The starting design is a 74-residue minibinder against an SRPBCC domain-containing protein from an unclassified Nocardioides. Its first helix supplies most of the interface, helped by the following loop and second helix.

Target sequence: METSTASARVQVSASPAQVWRALTEPEQIKSYFFGAEVDTTWEPGSPITWRGEYDGRSFEDKGEVLEVAPEQLLVVTHYSPLTGRPDTPENYHRVAWRLEDDGDHTDVTVEQSLTGGEDEAPARENWTNVLRQLKEHVERG

Starting design: NFETEEEYERKLQFGMYILNQYRMGSMTKERFIELYKEIFDEDDDDDDDDVDDLIKKLKKKVKDFKKKKKKKKQ

Structure prediction before any mutation:
Amino acid sequence: METSTASARVQVSASPAQVWRALTEPEQIKSYFFGAEVDTTWEPGSPITWRGEYDGRSFEDKGEVLEVAPEQLLVVTHYSPLTGRPDTPENYHRVAWRLEDDGDHTDVTVEQSLTGGEDEAPARENWTNVLRQLKEHVERG
Amino acid sequence: NFETEEEYERKLQFGMYILNQYRMGSMTKERFIELYKEIFDEDDDDDDDDVDDLIKKLKKKVKDFKKKKKKKKQ
Repeated sequence: METSTASARVQVSASPAQVWRALTEPEQIKSYFFGAEVDTTWEPGSPITWRGEYDGRSFEDKGEVLEVAPEQLLVVTHYSPLTGRPDTPENYHRVAWRLEDDGDHTDVTVEQSLTGGEDEAPARENWTNVLRQLKEHVERG
Repeated sequence: NFETEEEYERKLQFGMYILNQYRMGSMTKERFIELYKEIFDEDDDDDDDDVDDLIKKLKKKVKDFKKKKKKKKQ
């Protein structure tokens, strides 16, 4: 059964290896992904968490690492208790990051699952913004 | 005010993080508004708060913060 998805794409003036490090190294993720502190082994089947603090409180989102093909493909799932939705499979999103070497650039595509009547356009806008932050981060240094 | 620059930055980061959740479709607009008001403690009695207006306010706070931080670090 096919599911709806939202996707966004950006070209990054860097190697797949450089982009891959930005996608997988917690300190790099923290710099472009809203200060989120990622914890994972990046092994398929292992957990991944995103943590943050505000005003003396903390939050912890969770998911699973589904696929890891170095410098090519990273697939995770994501669920946030902040949504107020229960921790059940239908409330997890699948997020896939695909890298394609284009010689002088790396093409980065993000694809997110859509569930329960979710709209494609807001999700596409979200990932377009995230990809812009990733591009600026990687190309700056 | 006893809020440090670092504490305020964390609030902005959290605000952008929940905006991400809202745009992904995970979070309802009512829940986003609730969390936003909790973070920034903005006393707004208008029950018809527009998510788009709050998003614009959040983006402006982030832009202003980054500008002030760069000038102080010069």

The binder's Phe14 and Tyr17 lie among the target's aromatic residues Phe33, Phe34, Tyr54 and Phe59, while its Met24 reaches the target's His93, Gln112 and Trp127. None of these binders has been made or assayed, so all structures and binding effects are predictions. Substitutions are always in the binder, and each mutant is compared with the parent sequence, the best design up to that point.

## N20M and K59Y

Asn20 touches the target's Phe34 and hydrogen-bonds to its Asn126; Lys59 has no lasting contact. The mutant is expected to enhance affinity and becomes the parent sequence. Met20 gives up the hydrogen bond but adds the target's Phe33, while Tyr59 finds no stable partner. A nonpolar chain probably suits the two phenylalanines, though neither substitution is tried alone.

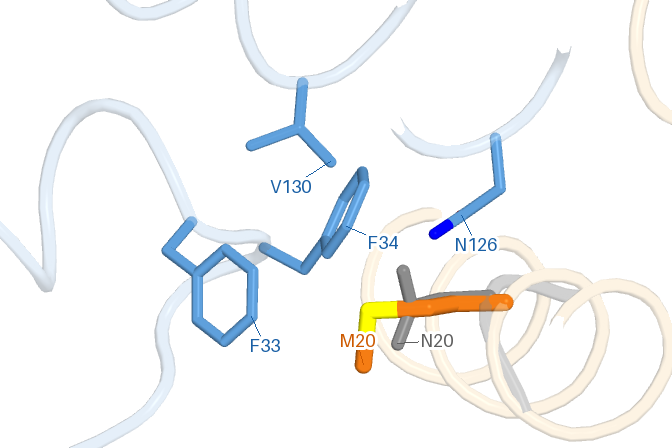
N20M beside target Phe33, Phe34 and Asn126, with the old side chain gray, the new one orange and target residues blue. Throughout, dashed lines are the polar contacts of just the one model drawn; the text follows the consensus of the predictions, so the two can differ.

## S26R and L35V

Ser26 rests on the target's Thr83 and bonds through its backbone to Arg85; Leu35 touches target Leu82. The modelled interaction gets much weaker. Arg26 gains a salt bridge to target Glu118 but leaves Thr83, and Val35 only grazes Leu82. These contacts do not explain so large a drop.

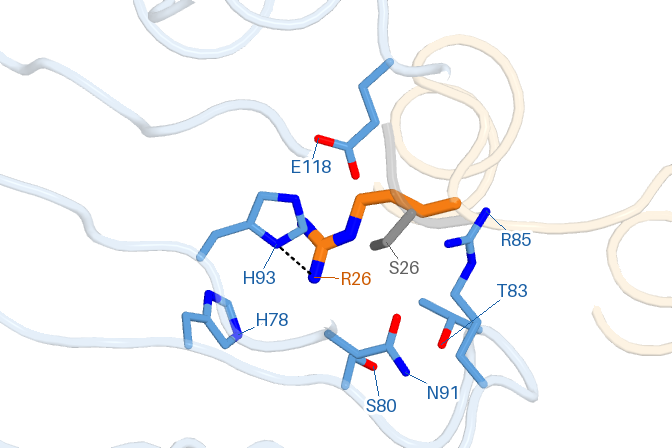
S26R near target Thr83, Arg85, His93 and Glu118.

## K11Q and M20E

Lys11 lies against the target's Tyr54, and Met20 against its Phe33, Phe34 and Asn126. This pair is expected to reduce affinity. Gln11 keeps its contact, whereas Glu20 loses Phe34. The cost may lie in placing a carboxylate, which prefers water, on an aromatic patch.

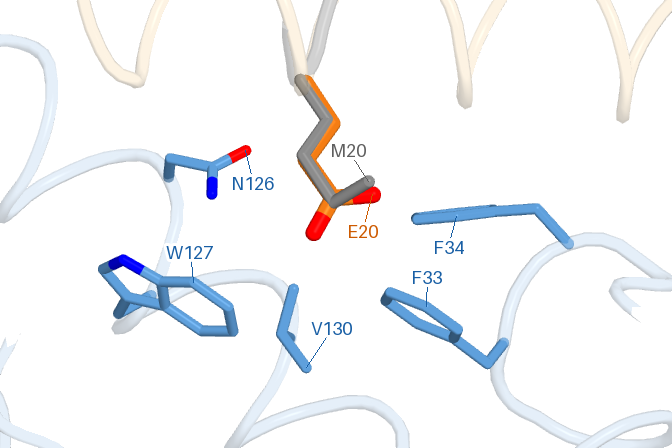
M20E with target Phe33, Phe34 and Asn126.

## L35A and E38D

Leu35 contacts the target's Leu82, and Glu38 brushes its Arg57. Predicted affinity is about the same, so the parent sequence stays. Ala35 loses its contact, while Asp38 forms a salt bridge and a backbone hydrogen bond with Arg57. The effects may cancel, or both may be minor.

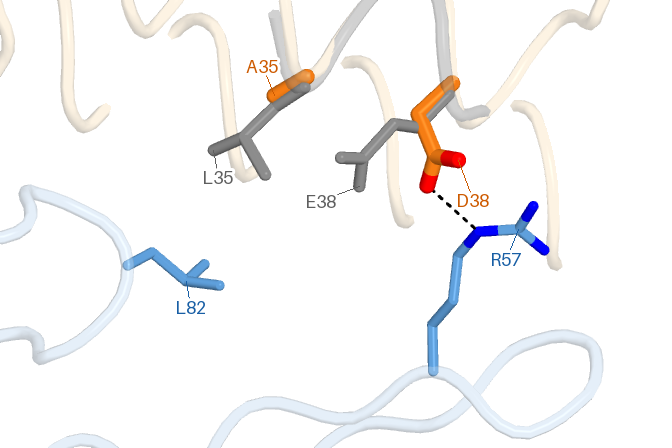
E38D and L35A with target Arg57 and Leu82.

## M16P and M24E

Met16 touches the target's Phe34, and Met24 nestles among its His78, His93, Gln112 and Trp127. The modelled interaction gets weaker. Pro16 still meets Phe34, but Glu24 loses the histidines and Trp127 and approaches the like-charged target Glu118. Repulsion, lost packing and proline's disruption of a helix could all contribute.

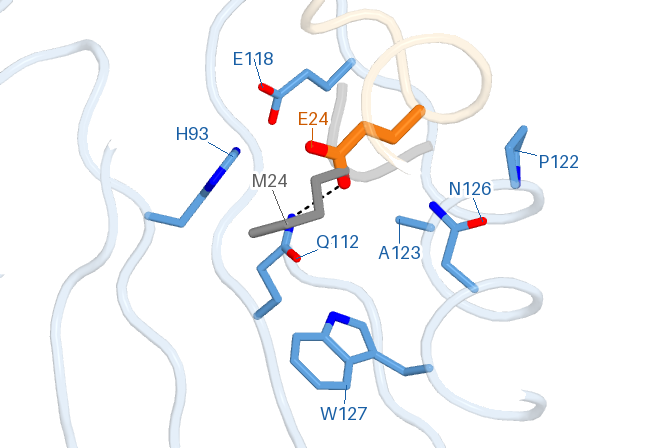
M24E among target His93, Gln112, Glu118 and Trp127.

## R23W and R31V

Arg23 lies along the target's Pro122 and Asn126 and forms a salt bridge with its Glu125; Arg31 hydrogen-bonds to the backbone of target Leu82. Affinity is expected to fall. Trp23 keeps the packing without the salt bridge, and Val31 hardly reaches the target. A rigid ring may fit position 23 poorly, but the two effects cannot be separated.

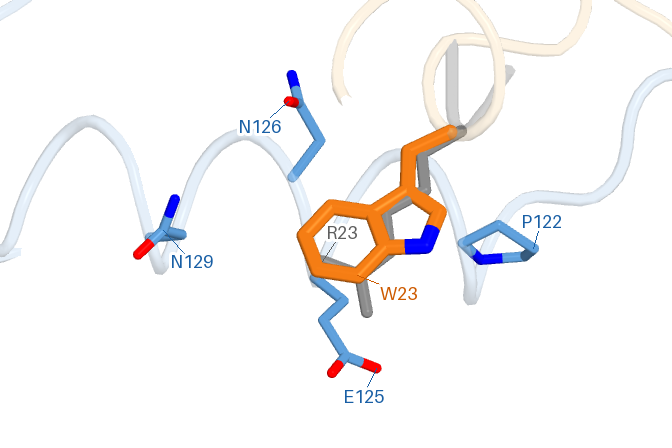
R23W beside target Pro122, Glu125 and Asn126.

## Q13N and R31L

Gln13 contacts the target's Phe34, and Arg31 bonds to its Leu82 backbone. The modelled interaction changes little, and neither substitution is kept. Asn13 still touches Phe34, while Leu31 settles on target Thr83. The arginine's hydrogen bond therefore looks replaceable.

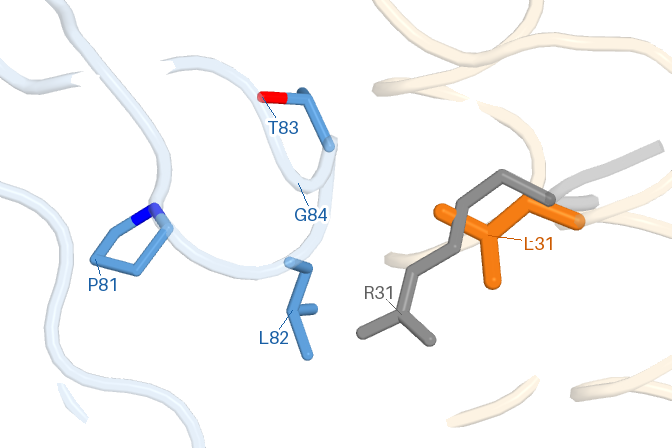
R31L beside target Leu82 and Thr83.

## K11R and I39G

Lys11 rests on the target's Tyr54, which Ile39 just brushes. No real change in affinity is expected, and the parent sequence stands. Arg11 packs against the same tyrosine, and Gly39 bonds to it through the backbone. The isoleucine side chain apparently adds little.

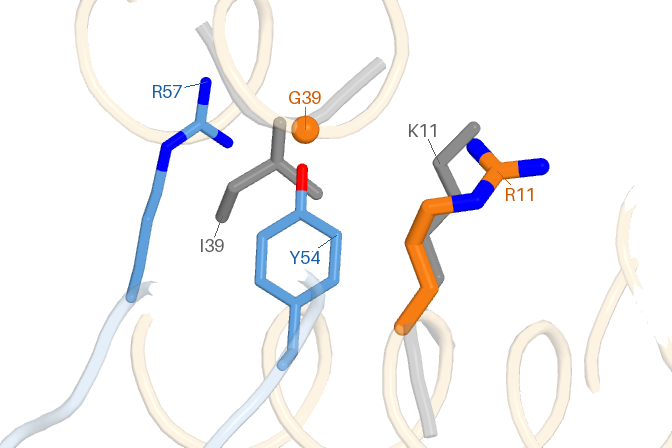
K11R and I39G with target Tyr54 and Arg57.

## K11F and M24Q

Lys11 meets the target's Tyr54; Met24 occupies the site lined by its His78, His93, Gln112 and Trp127. The mutant is expected to reduce affinity sharply. Phe11 touches Tyr54 and target Asp55, while Gln24 loses both histidines. A polar amide may replace methionine poorly despite its similar length, although Phe11 could share the blame.

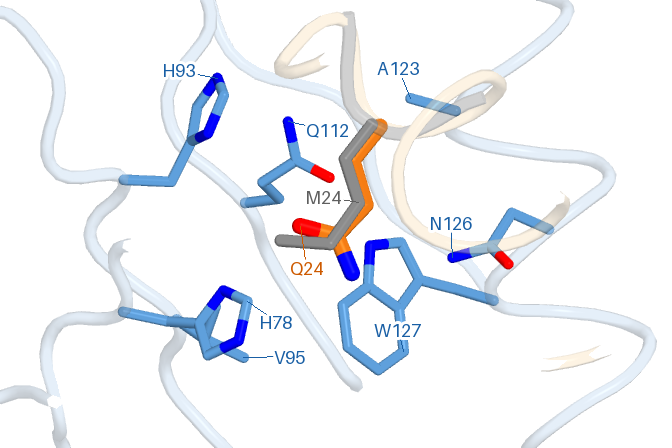
M24Q among target His78, His93, Gln112 and Trp127.

## R23H and M24Y

Arg23 pairs with the target's Glu125, and Met24 contacts its His78, His93, Gln112 and Trp127. Together these substitutions weaken the modelled interaction. His23 loses the salt bridge, while Tyr24 retains all of methionine's partners. The contacts offer little explanation, but rings may adapt less well than flexible chains here.

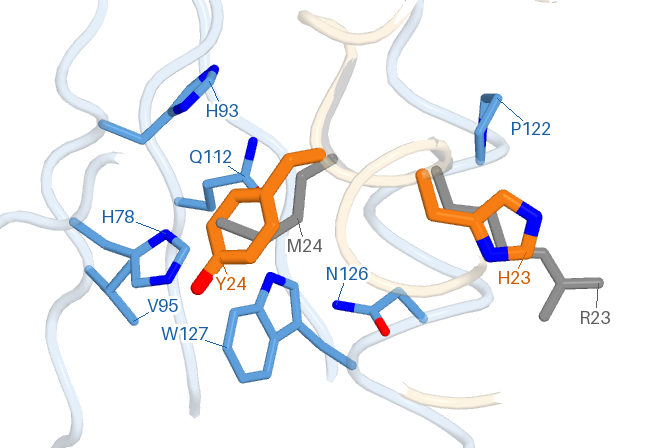
M24Y and R23H with target His78, His93, Pro122 and Trp127.

## K11R and Q21N

Lys11 touches the target's Tyr54, and Gln21 hydrogen-bonds to its Asp61 and His78. Expected affinity holds roughly level, leaving the parent sequence in place. Arg11 adds a hydrogen bond to Tyr54, while the shorter Asn21 loses both of glutamine's. Gain and loss may offset each other.

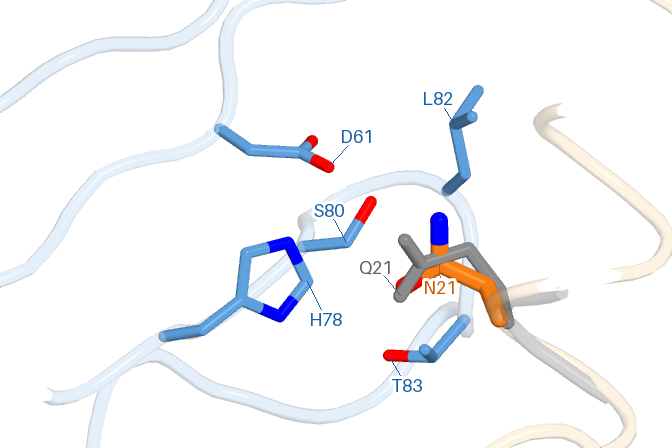
Q21N near target Asp61, His78 and Ser80.

## Y17D and S26E

Tyr17 packs with the target's Phe34, Phe59 and Leu82 and hydrogen-bonds to its Asp61; Ser26 meets target Thr83 and Arg85. The modelled interaction weakens greatly. Asp17 keeps only the Phe59 packing and puts a negative charge near Asp61. That probably outweighs Glu26's new hydrogen bonds to target His78 and His93, though Glu26 may carry its own cost.

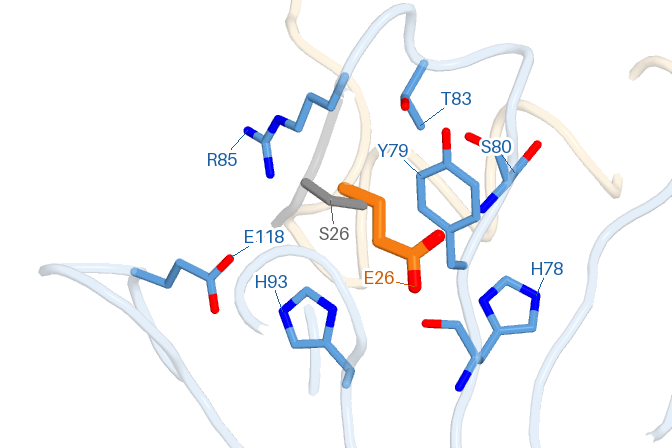
S26E near target His78, Ser80, Arg85 and His93.

## E3Y and R10K

Glu3 hydrogen-bonds to the target's Tyr54, and Arg10 skims its Glu53 and Tyr54. Predicted affinity barely moves, and the mutant is set aside. Tyr3 has no lasting contact, while Lys10 forms a salt bridge with Glu53. Trading one polar contact for another seems to be even here.

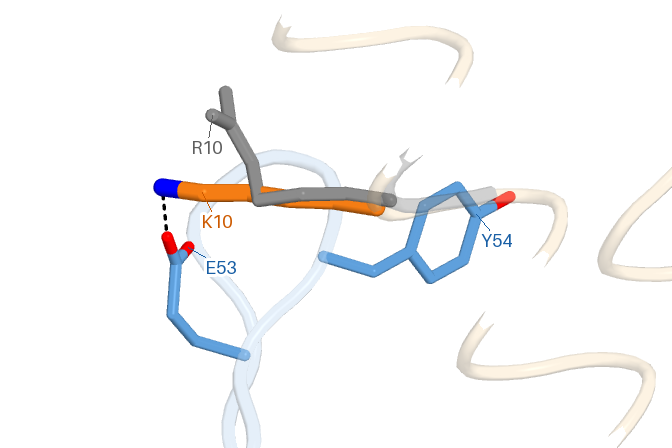
R10K with target Glu53 and Tyr54.

## R23M and S26Q

Arg23 makes its salt bridge with the target's Glu125, and Ser26 touches target Thr83 and Arg85. The modelled interaction is essentially unchanged, so the parent sequence remains. Met23 preserves the packing without a charge, and Gln26 adds a hydrogen bond to target Glu118. The salt bridge thus seems dispensable, and position 26 can accept a longer, neutral chain.

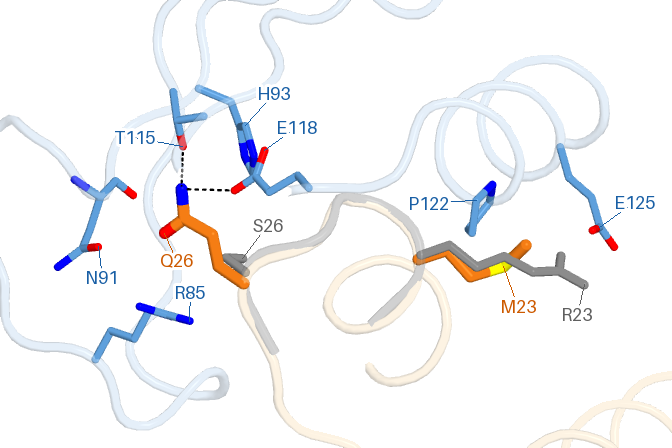
S26Q and R23M with target Arg85, Glu118, Pro122 and Glu125.

## Y17H and M20W

Tyr17 contacts the target's Phe34, Phe59, Asp61 and Leu82, and Met20 its Phe33, Phe34 and Asn126. Reduced affinity is expected. His17 keeps the Asp61 hydrogen bond but loses Leu82. Trp20 extends to target His78 and Trp127, both of which the binder's Met24 loses, suggesting that the large ring crowds its neighbour.

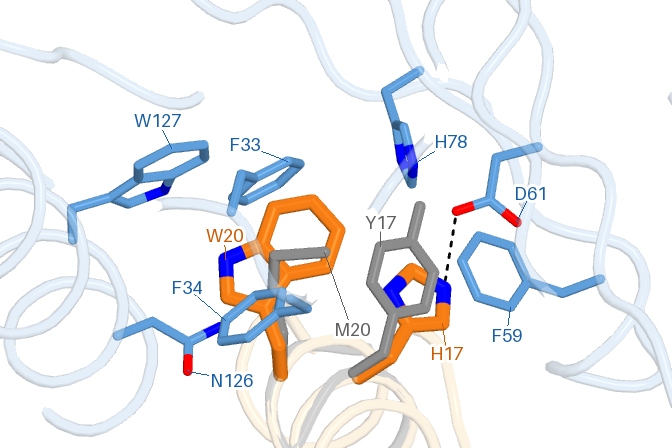
Y17H and M20W with target Phe34, Asp61, His78 and Trp127.

## Q13M and M24W

Gln13 touches the target's Phe34, and Met24 its His78, His93, Gln112 and Trp127. The modelled interaction becomes far weaker. Met13 keeps Phe34, but Trp24 loses both its packing and its backbone bond with His93. Tryptophan is plausibly too bulky for this site, although its effect is not isolated.

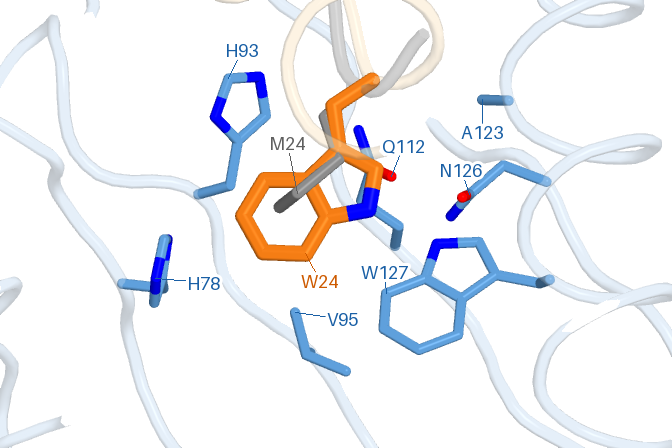
M24W among target His78, His93, Gln112 and Trp127.

## K11R and R23Q

Lys11 rests on the target's Tyr54, and Arg23 is salt-bridged to its Glu125. These substitutions are expected to enhance affinity, and both are kept. Arg11 hydrogen-bonds to Tyr54, while Gln23 and the binder's Tyr59 both hydrogen-bond to Glu125. K11R brings no net gain in its other pairings, which points tentatively to Gln23 or the combination.

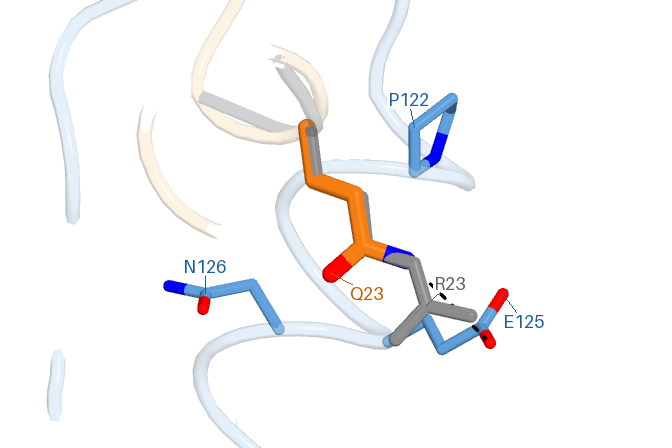
R23Q beside target Pro122, Glu125 and Asn126.

## What the predictions favor

The best design carries K11R, N20M, R23Q and K59Y. Its predicted affinity is far above that of the starting design, and its interface is modelled with confidence.

Final design: NFETEEEYERRLQFGMYILMQYQMGSMTKERFIELYKEIFDEDDDDDDDDVDDLIKKLYKKVKDFKKKKKKKKQ

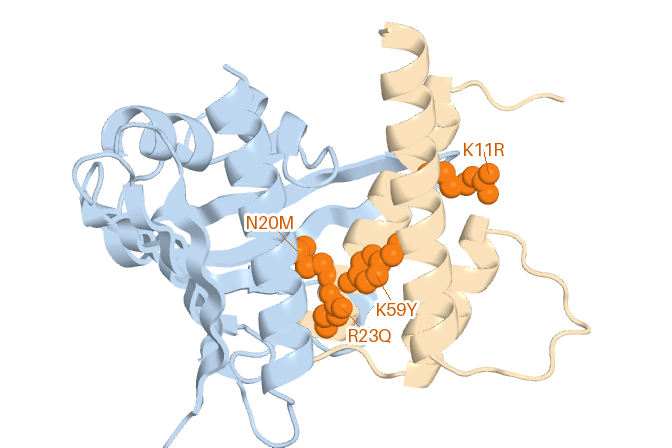
The final complex, with the target pale blue, the binder pale orange and side chains that differ from the start as orange spheres.

Because substitutions come in pairs, preferences at single positions are inferences. The predictions favor a first helix with aromatic residues at 14 and 17: Phe14, never varied, lies on the target's Tyr54 and Phe59, and Tyr17 combines packing with a hydrogen bond to target Asp61. Positions 20 and 24 do best with flexible, nonpolar methionines, facing the target's Phe33 and Phe34 and its His93 and Trp127 site respectively. Around this core, the favored residues are arginine at 11 and glutamine at 23, hydrogen-bonding to target Tyr54 and Glu125, and a neutral polar residue at 26.

Positions 31, 35, 38 and 39 appear more forgiving, and an added salt bridge is no guarantee of a predicted gain. The choices to avoid are acids at 17, 20 and 24, glutamine at 24, bulky rings at 20, 23 and 24, and, less certainly, proline at 16 and either charge at 26.